The target was a thioredoxin-dependent peroxiredoxin from Pseudomonadota.

Target sequence: MQSHQSALVRSRDIAPHAPDLPQAQAVLQAGDAAPDFSLPASRAGRPLHYALKDALRKGAVVVYFYPSAFTSGCNAQAHAFARDVDQFACAGASIVGVSLDSIERLHAFSADPRYCGGRFPVASDAQGRVARAFGLAVEPAPPGKTDTRGEPNDHDRVPRTTFVIAPHGKVAATIAGASAVEHVEQALAWVRRLSADNTNAR

Starting minibinder: MSLRERRFHRRLERLRREIERARRRSGGRDPTFDFMLEAVEDMERRGNGDDDDEEDRRSVADFFRREVRSLQ

Co-folded model of the target and the binder:
Amino acid sequence: MQSHQSALVRSRDIAPHAPDLPQAQAVLQAGDAAPDFSLPASRAGRPLHYALKDALRKGAVVVYFYPSAFTSGCNAQAHAFARDVDQFACAGASIVGVSLDSIERLHAFSADPRYCGGRFPVASDAQGRVARAFGLAVEPAPPGKTDTRGEPNDHDRVPRTTFVIAPHGKVAATIAGASAVEHVEQALAWVRRLSADNTNAR
Amino acid sequence: MSLRERRFHRRLERLRREIERARRRSGGRDPTFDFMLEAVEDMERRGNGDDDDEEDRRSVADFFRREVRSLQ
């Protein structure tokens, strides 16, 4: 069942021009409300639907945007998140990766034990709607790119950007301009800070 | 192959040897070593990509060197 038509219907009354979905004017920062979203996703090669709201009911969420599955940095980033997933969980946080890869590419990516390791889902934002709601620029891939499998890699992409979202739905931290592995390290540090603050308030 | 690429390839070769030694010392029980060796082989095979891919490969190599040290 495709919901394509309902996403386009009658959005004119909400904004001065006629956007179909909310789009942030700039990359979201600490204190901003994280937009809710639901996306097709994959974990260990198995399909699921991911909803940010449902994940936030269980704790903080690390939403990490990455340019493309099957690239050296993004492969290592997924591996590093998977290796650290128990540390994130101990601090009360879950992880979701989001990219503009098709859901089919993400099934292959999540099925490979080298990367996500079946430890967290990756969600397909193939048209960039969620990325734009978080304020990220969607850029076309340069022509002729191939991925680490040697397959064509010409879908649009977003810059590597990680949001740590507190359980009440506000962005606690935005990580950008760092290497793939530094995103993982910084996200864990922020999640631990959130956990310590919450524990002290109890 | 450019001078920059040759230097990076030599760095990957040293890293591969370091990973292999660490795997032998561990008895081969941690599958992380196999993942790292496969990723190093892939980085050696792909060669020069665009600028983003090249910086990502360097960042990954740095990460693996730290990971090998932490597993000792």

All structures and effects on binding were computed rather than measured, resting on how a structure prediction model judged each interface.

The first trial, S59D, left predicted binding about the same. On binder helix 3, S59 had only grazed target S179 and V181. The aspartate hydrogen-bonded to target S179 and the E182 backbone but sat near E182's negative charge, and binder D56 lost its salt bridge to target R160. Gains and costs may have cancelled, and the starting design remained the current lead.

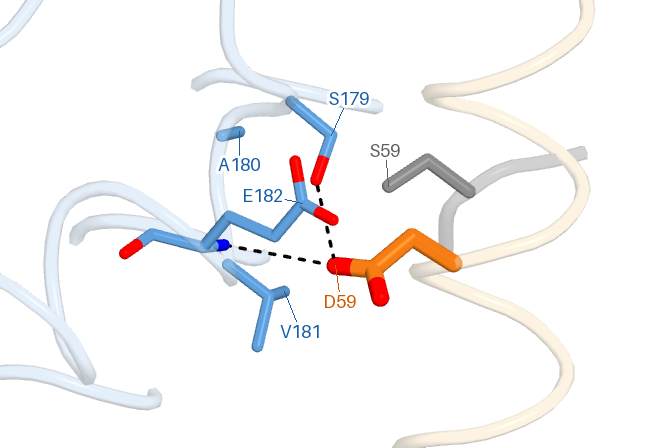
S59D beside target S179, A180, V181 and E182, with the old side chain gray, the new one orange and target residues blue. Dashes in these pictures mark polar contacts in a single prediction; the discussion ignores those that don't recur across predictions.

The D52E variant's predicted affinity was maintained. Neither acid held a steady target contact from this helix 3 position, so the extra length apparently added nothing, and it was not kept.

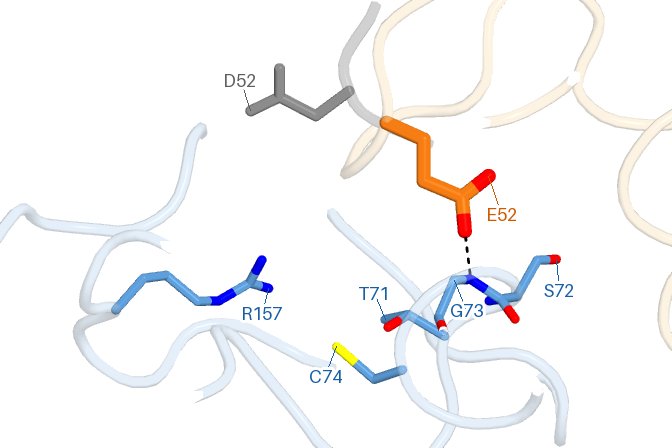
D52E with target T71, S72, G73 and R157.

When the binder underwent D42E, its complex was predicted to form about as readily. Both acids rested against target T148 from helix 2. Binder R46 lost its hydrogen bonds to the backbone of target T146 and D147, without an evident penalty. The current lead stood.

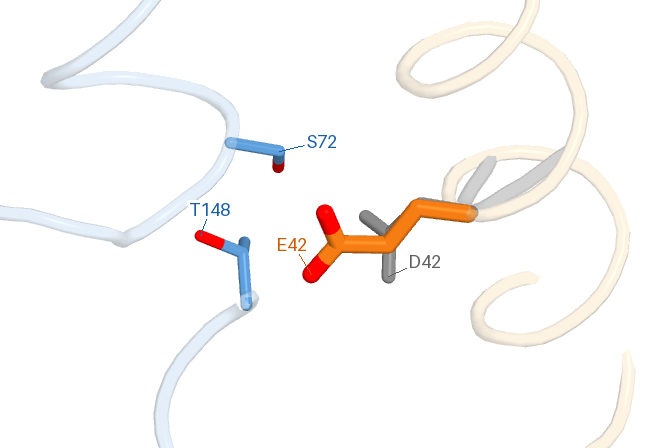
D42E with target S72 and T148, the old binder laid onto the new pose.

By the model's reckoning, D56R made a far weaker binder than the current lead. D56, on helix 3, had formed a salt bridge with target R160, whereas the variant could not be placed reliably. Setting a positive charge opposite that arginine was the likely cause.

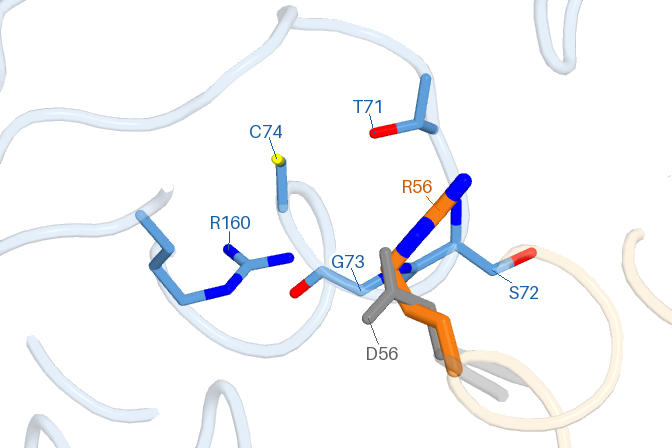
D56R laid onto the earlier pose, near target S72, G73 and R160.

With F63Y, the result was an improvement in predicted binding. The helix 3 phenylalanine had lain against target H79, A80 and V181, while the tyrosine retained only V181, so the contacts did not explain the gain. This variant became the current lead.

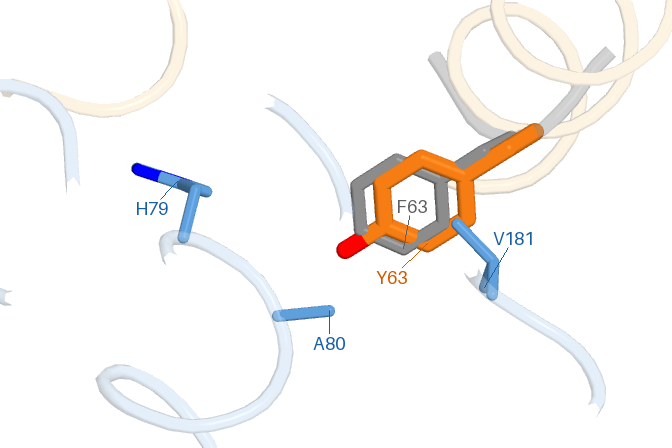
F63Y with target H79, A80 and V181.

The R25E variant's computed affinity held about level. Neither residue engaged the target steadily from helix 1, which probably explained why a charge reversal was tolerated here. It was not carried forward.

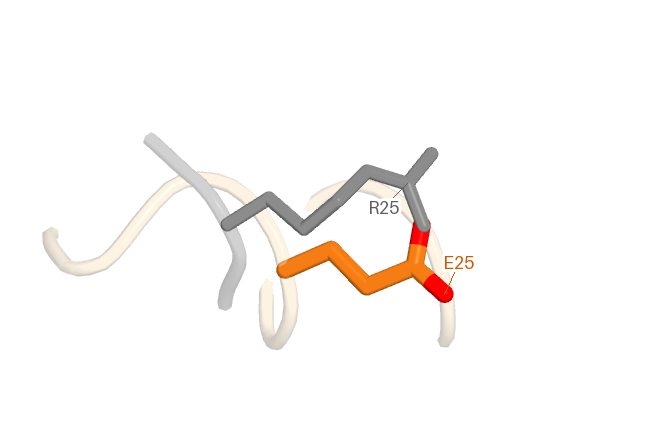
R25E, with no target residue close enough to draw.

After Y63L, the complex was expected to form less readily. Leucine still touched target V181, while binder E67 gained a hydrogen bond to target H79 and binder R46 stopped packing against target T148. A hydrophobic contact with V181 seemed insufficient to replace what tyrosine offered, and Y63 stayed.

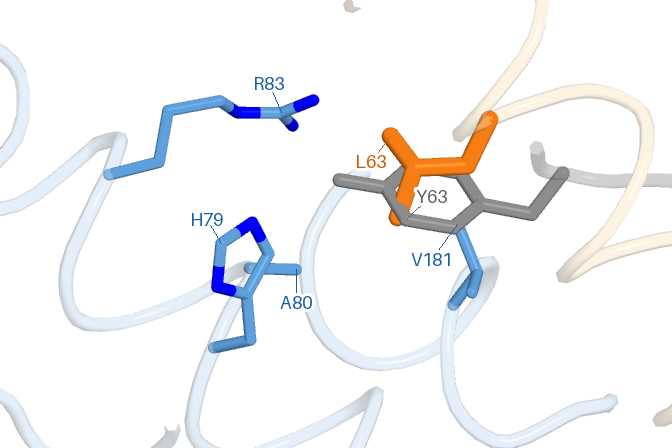
Y63L with target H79, A80, R83 and V181.

The model judged E38V/D51T/R66Y a weaker binder than the current lead, and the pose shifted. Binder E38 on helix 2 and R66 on helix 3 had formed salt bridges with target R114 and E185, respectively. D51, on helix 3, had nestled against target T71, K145 and N153, with hydrogen bonds to N153 and the T146 backbone and a salt bridge to R157. Afterward V38 merely brushed R114, and T51 and Y66 had no lasting contacts. Lost charge pairing was a plausible cause, though no single substitution could be blamed.

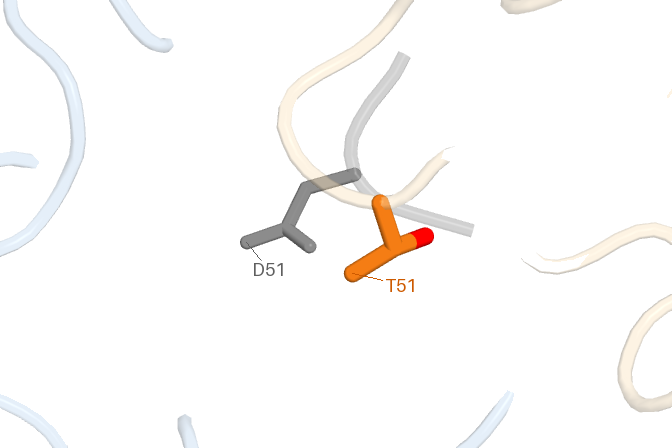
D51T, with the old binder laid onto the new pose and no target residue close enough to draw.

When the binder took on D50A/D51N/Y63N, the result was a large predicted loss of binding, with no dependable pose. In the current lead, the backbone of loop residue D50 hydrogen-bonded to target K145, D51 held its network around target R157, and Y63 met target V181. Removing the acids and the ring together may have loosened both patches, but their shares could not be separated.

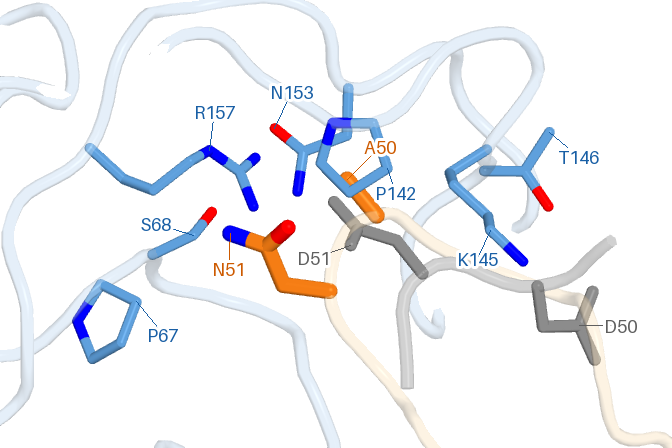
D51N and D50A laid onto the earlier pose, near target K145, T146, N153 and R157.

The R46N variant's predicted affinity decreased. From helix 2, the arginine had hydrogen-bonded to the backbone of target T146 and D147 and lain along D147 and T148. Asparagine made no stable contact, probably because it was too short to reach this loop, and R46 was retained.

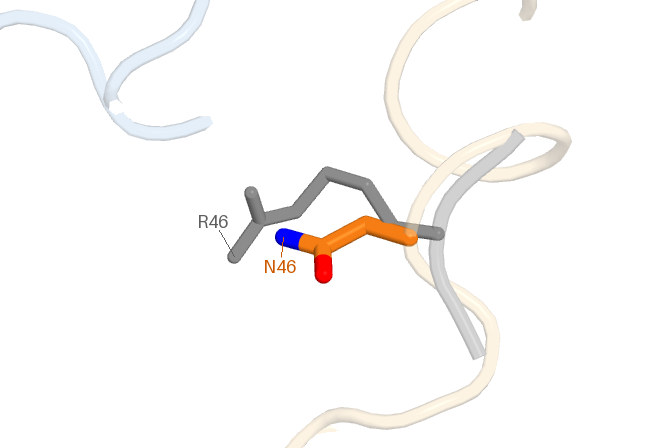
R46N, with the old binder superimposed on the new pose and no target residue within drawing range.

Once the binder underwent Y63D, its complex was predicted to form far more readily. In a shifted pose, the aspartate kept the tyrosine's packing against target V181 and added hydrogen bonds to target S179 and the V181 backbone. These residues lie where a target helix begins, and exposed backbone NH groups at such sites often welcome a carboxylate, which may explain the gain. Binder D50 also gained a salt bridge to target K145, and binder F35 traded target R114 for A76. This became the current lead.

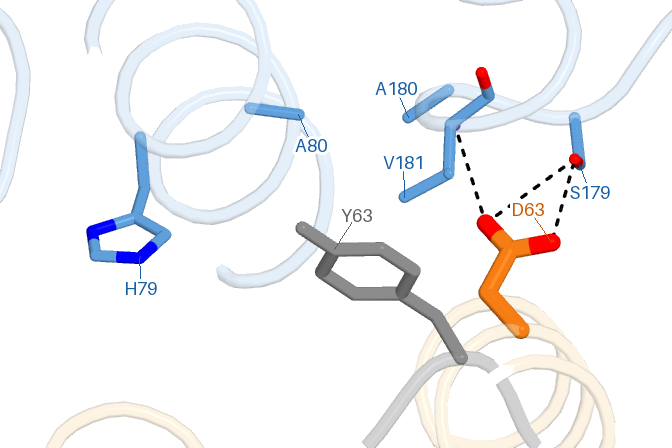
Y63D with target H79, A80, S179, A180 and V181.

By the model's reckoning, R57L/D63Y/E67L was a stronger binder than the current lead, and replaced it. All three substitutions lay on helix 3, and the pose moved again. Position 63 gave up the aspartate's hydrogen bonds, but the restored tyrosine now hydrogen-bonded to target H79 and packed against H79, A80 and V181. L57 lost the arginine's glancing contact with target S72, and L67 only skimmed target R83, formerly E67's salt-bridge partner. Elsewhere, binder T32 gained contact with target H79 and binder D42 with target S72 and T148, while binder V60 left target S72 and A76. Since the earlier F63Y design also carried Y63, one or both leucines presumably helped by allowing a different seating, as neither made much contact itself.

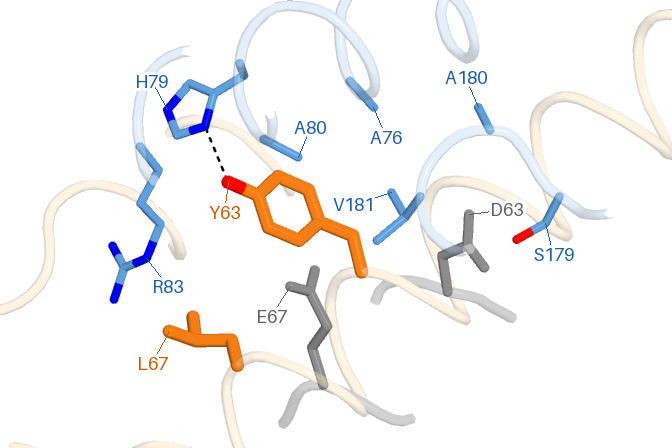
D63Y and E67L with target H79, A80, R83, S179 and V181.

Introducing E38Q brought a large loss of modelled binding. The helix 2 glutamate had packed against target R114 and formed a salt bridge with it, whereas glutamine scarcely reached it. Binder T32 also lost target H79, and binder F35 lost target N75 and A76, despite some new contacts from helix 3. Glutamine is nearly the same size as glutamate, so the charge appeared to be what mattered.

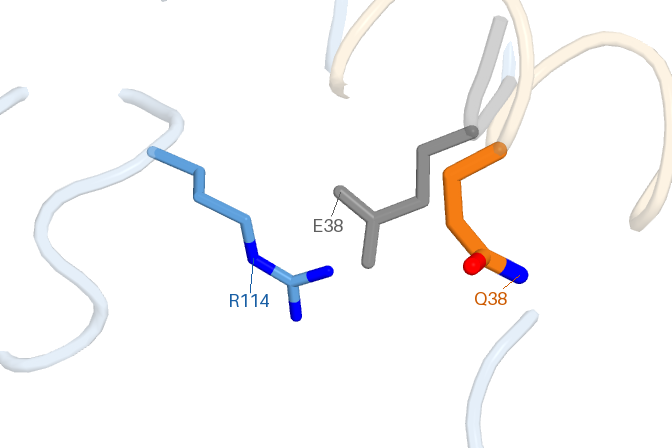
E38Q with target R114.

The D62I/R66K/L67M variant's computed affinity fell. On helix 3, I62 escaped the nearby like charge of target E182 but forfeited a hydrogen bond to target S179. K66 kept the salt bridge to target E185 but not to D84, and M67, like the leucine, made only marginal contact. Binder T32 and F35 lost the same packing as in the previous trial. Thinner polar contacts may have contributed, although no substitution was isolated, and none was kept.

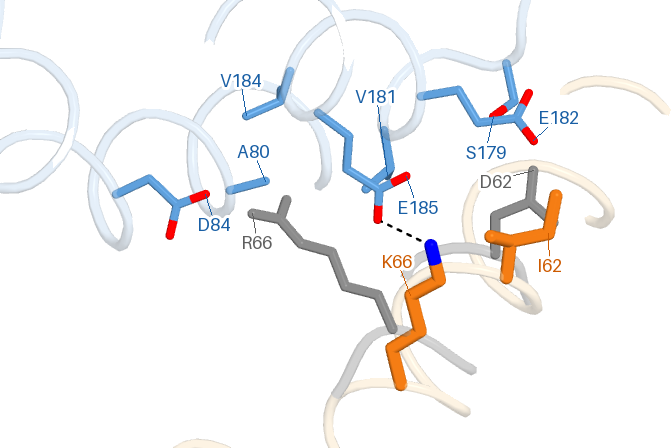
R66K and D62I with target D84, S179, E182 and E185.

With S59G, the complex was expected to form about as readily. The serine had hydrogen-bonded to the backbone of target A180, while glycine only grazed that region. Binder R58 gained a hydrogen bond to the backbone of target G177, perhaps compensating, and binder R46 lost its packing against target T148. The current lead was unchanged.

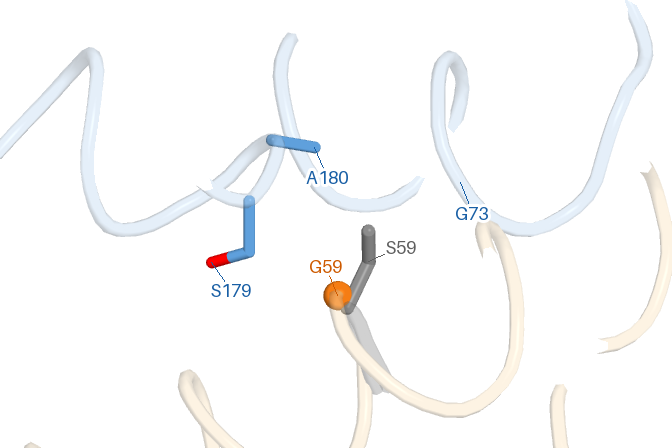
S59G with target G73, S179 and A180.

The model rated T32D a far weaker binder than the current lead. On helix 2, threonine had packed against target H79 and hydrogen-bonded to target R83. Aspartate instead formed a hydrogen bond with H79 and a salt bridge with R83. That looked favorable locally, but binder E55, D56 and R58 lost contacts with target R160, G73 and S179, respectively, suggesting that the new pairing came at the expense of helix 3.

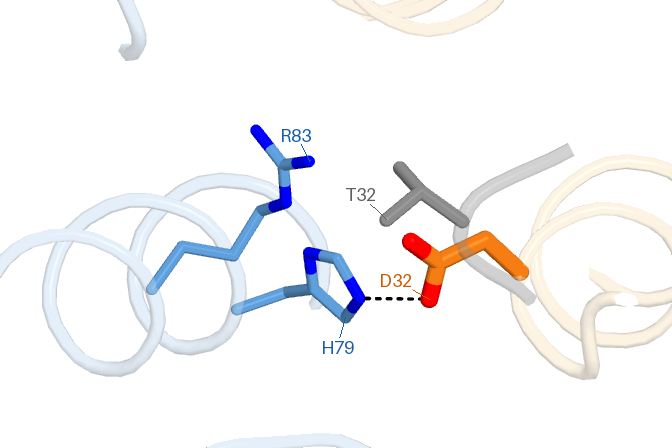
T32D with target H79 and R83.

When the binder took on R7E, predicted binding was essentially unchanged. This helix 1 position had no steady target contact before or after. A new salt bridge between binder R69 and target E185 brought no clear benefit, and the substitution was dropped.

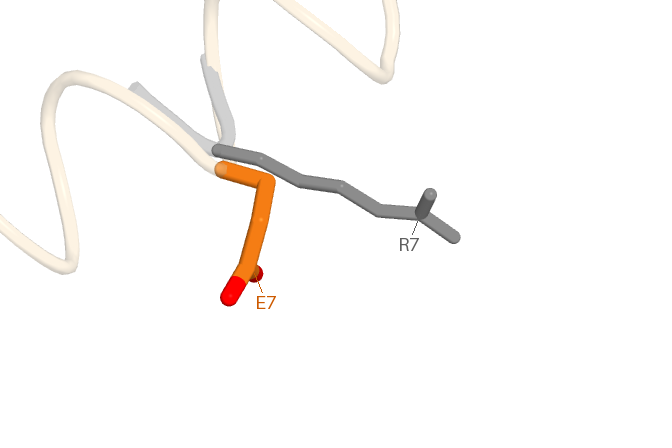
R7E, with no target residue near enough to draw.

The best design overall carried R57L/F63Y/E67L relative to the start. It was predicted to bind far better than the starting design, with a confidently modelled interface.

Final sequence: MSLRERRFHRRLERLRREIERARRRSGGRDPTFDFMLEAVEDMERRGNGDDDDEEDLRSVADYFRRLVRSLQ

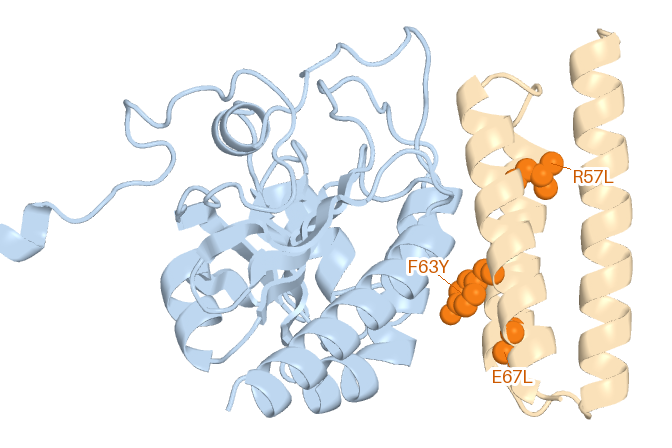
The final complex, with the target pale blue, the binder pale orange and side chains that differ from the start as orange spheres.

The predictions favored a binder whose helices 2 and 3 matched the target's charges and reached its exposed backbone. The clearest preferences were an acid at binder position 38 facing target R114, a long arginine at 46 for the target's T146–T148 loop, and aspartate over arginine at 56, which ended up against target S72 and G73. Acids at binder positions 50, 51 and 62, and R66 bridging target D84 and E185, were tested only in combined substitutions. Packing around target H79 came from binder T32, F35 and Y63. Position 63 did best with a side chain that both packed and hydrogen-bonded, whether aspartate toward target S179 or, alongside L57 and L67, tyrosine toward target H79.

The predictions disfavored neutralizing binder E38, reversing the charge of D56, shortening R46, placing leucine at 63, or exchanging T32 for aspartate, even with the salt bridge it added. The substitutions tried at binder positions 7, 25, 42, 52 and 59 made little predicted difference.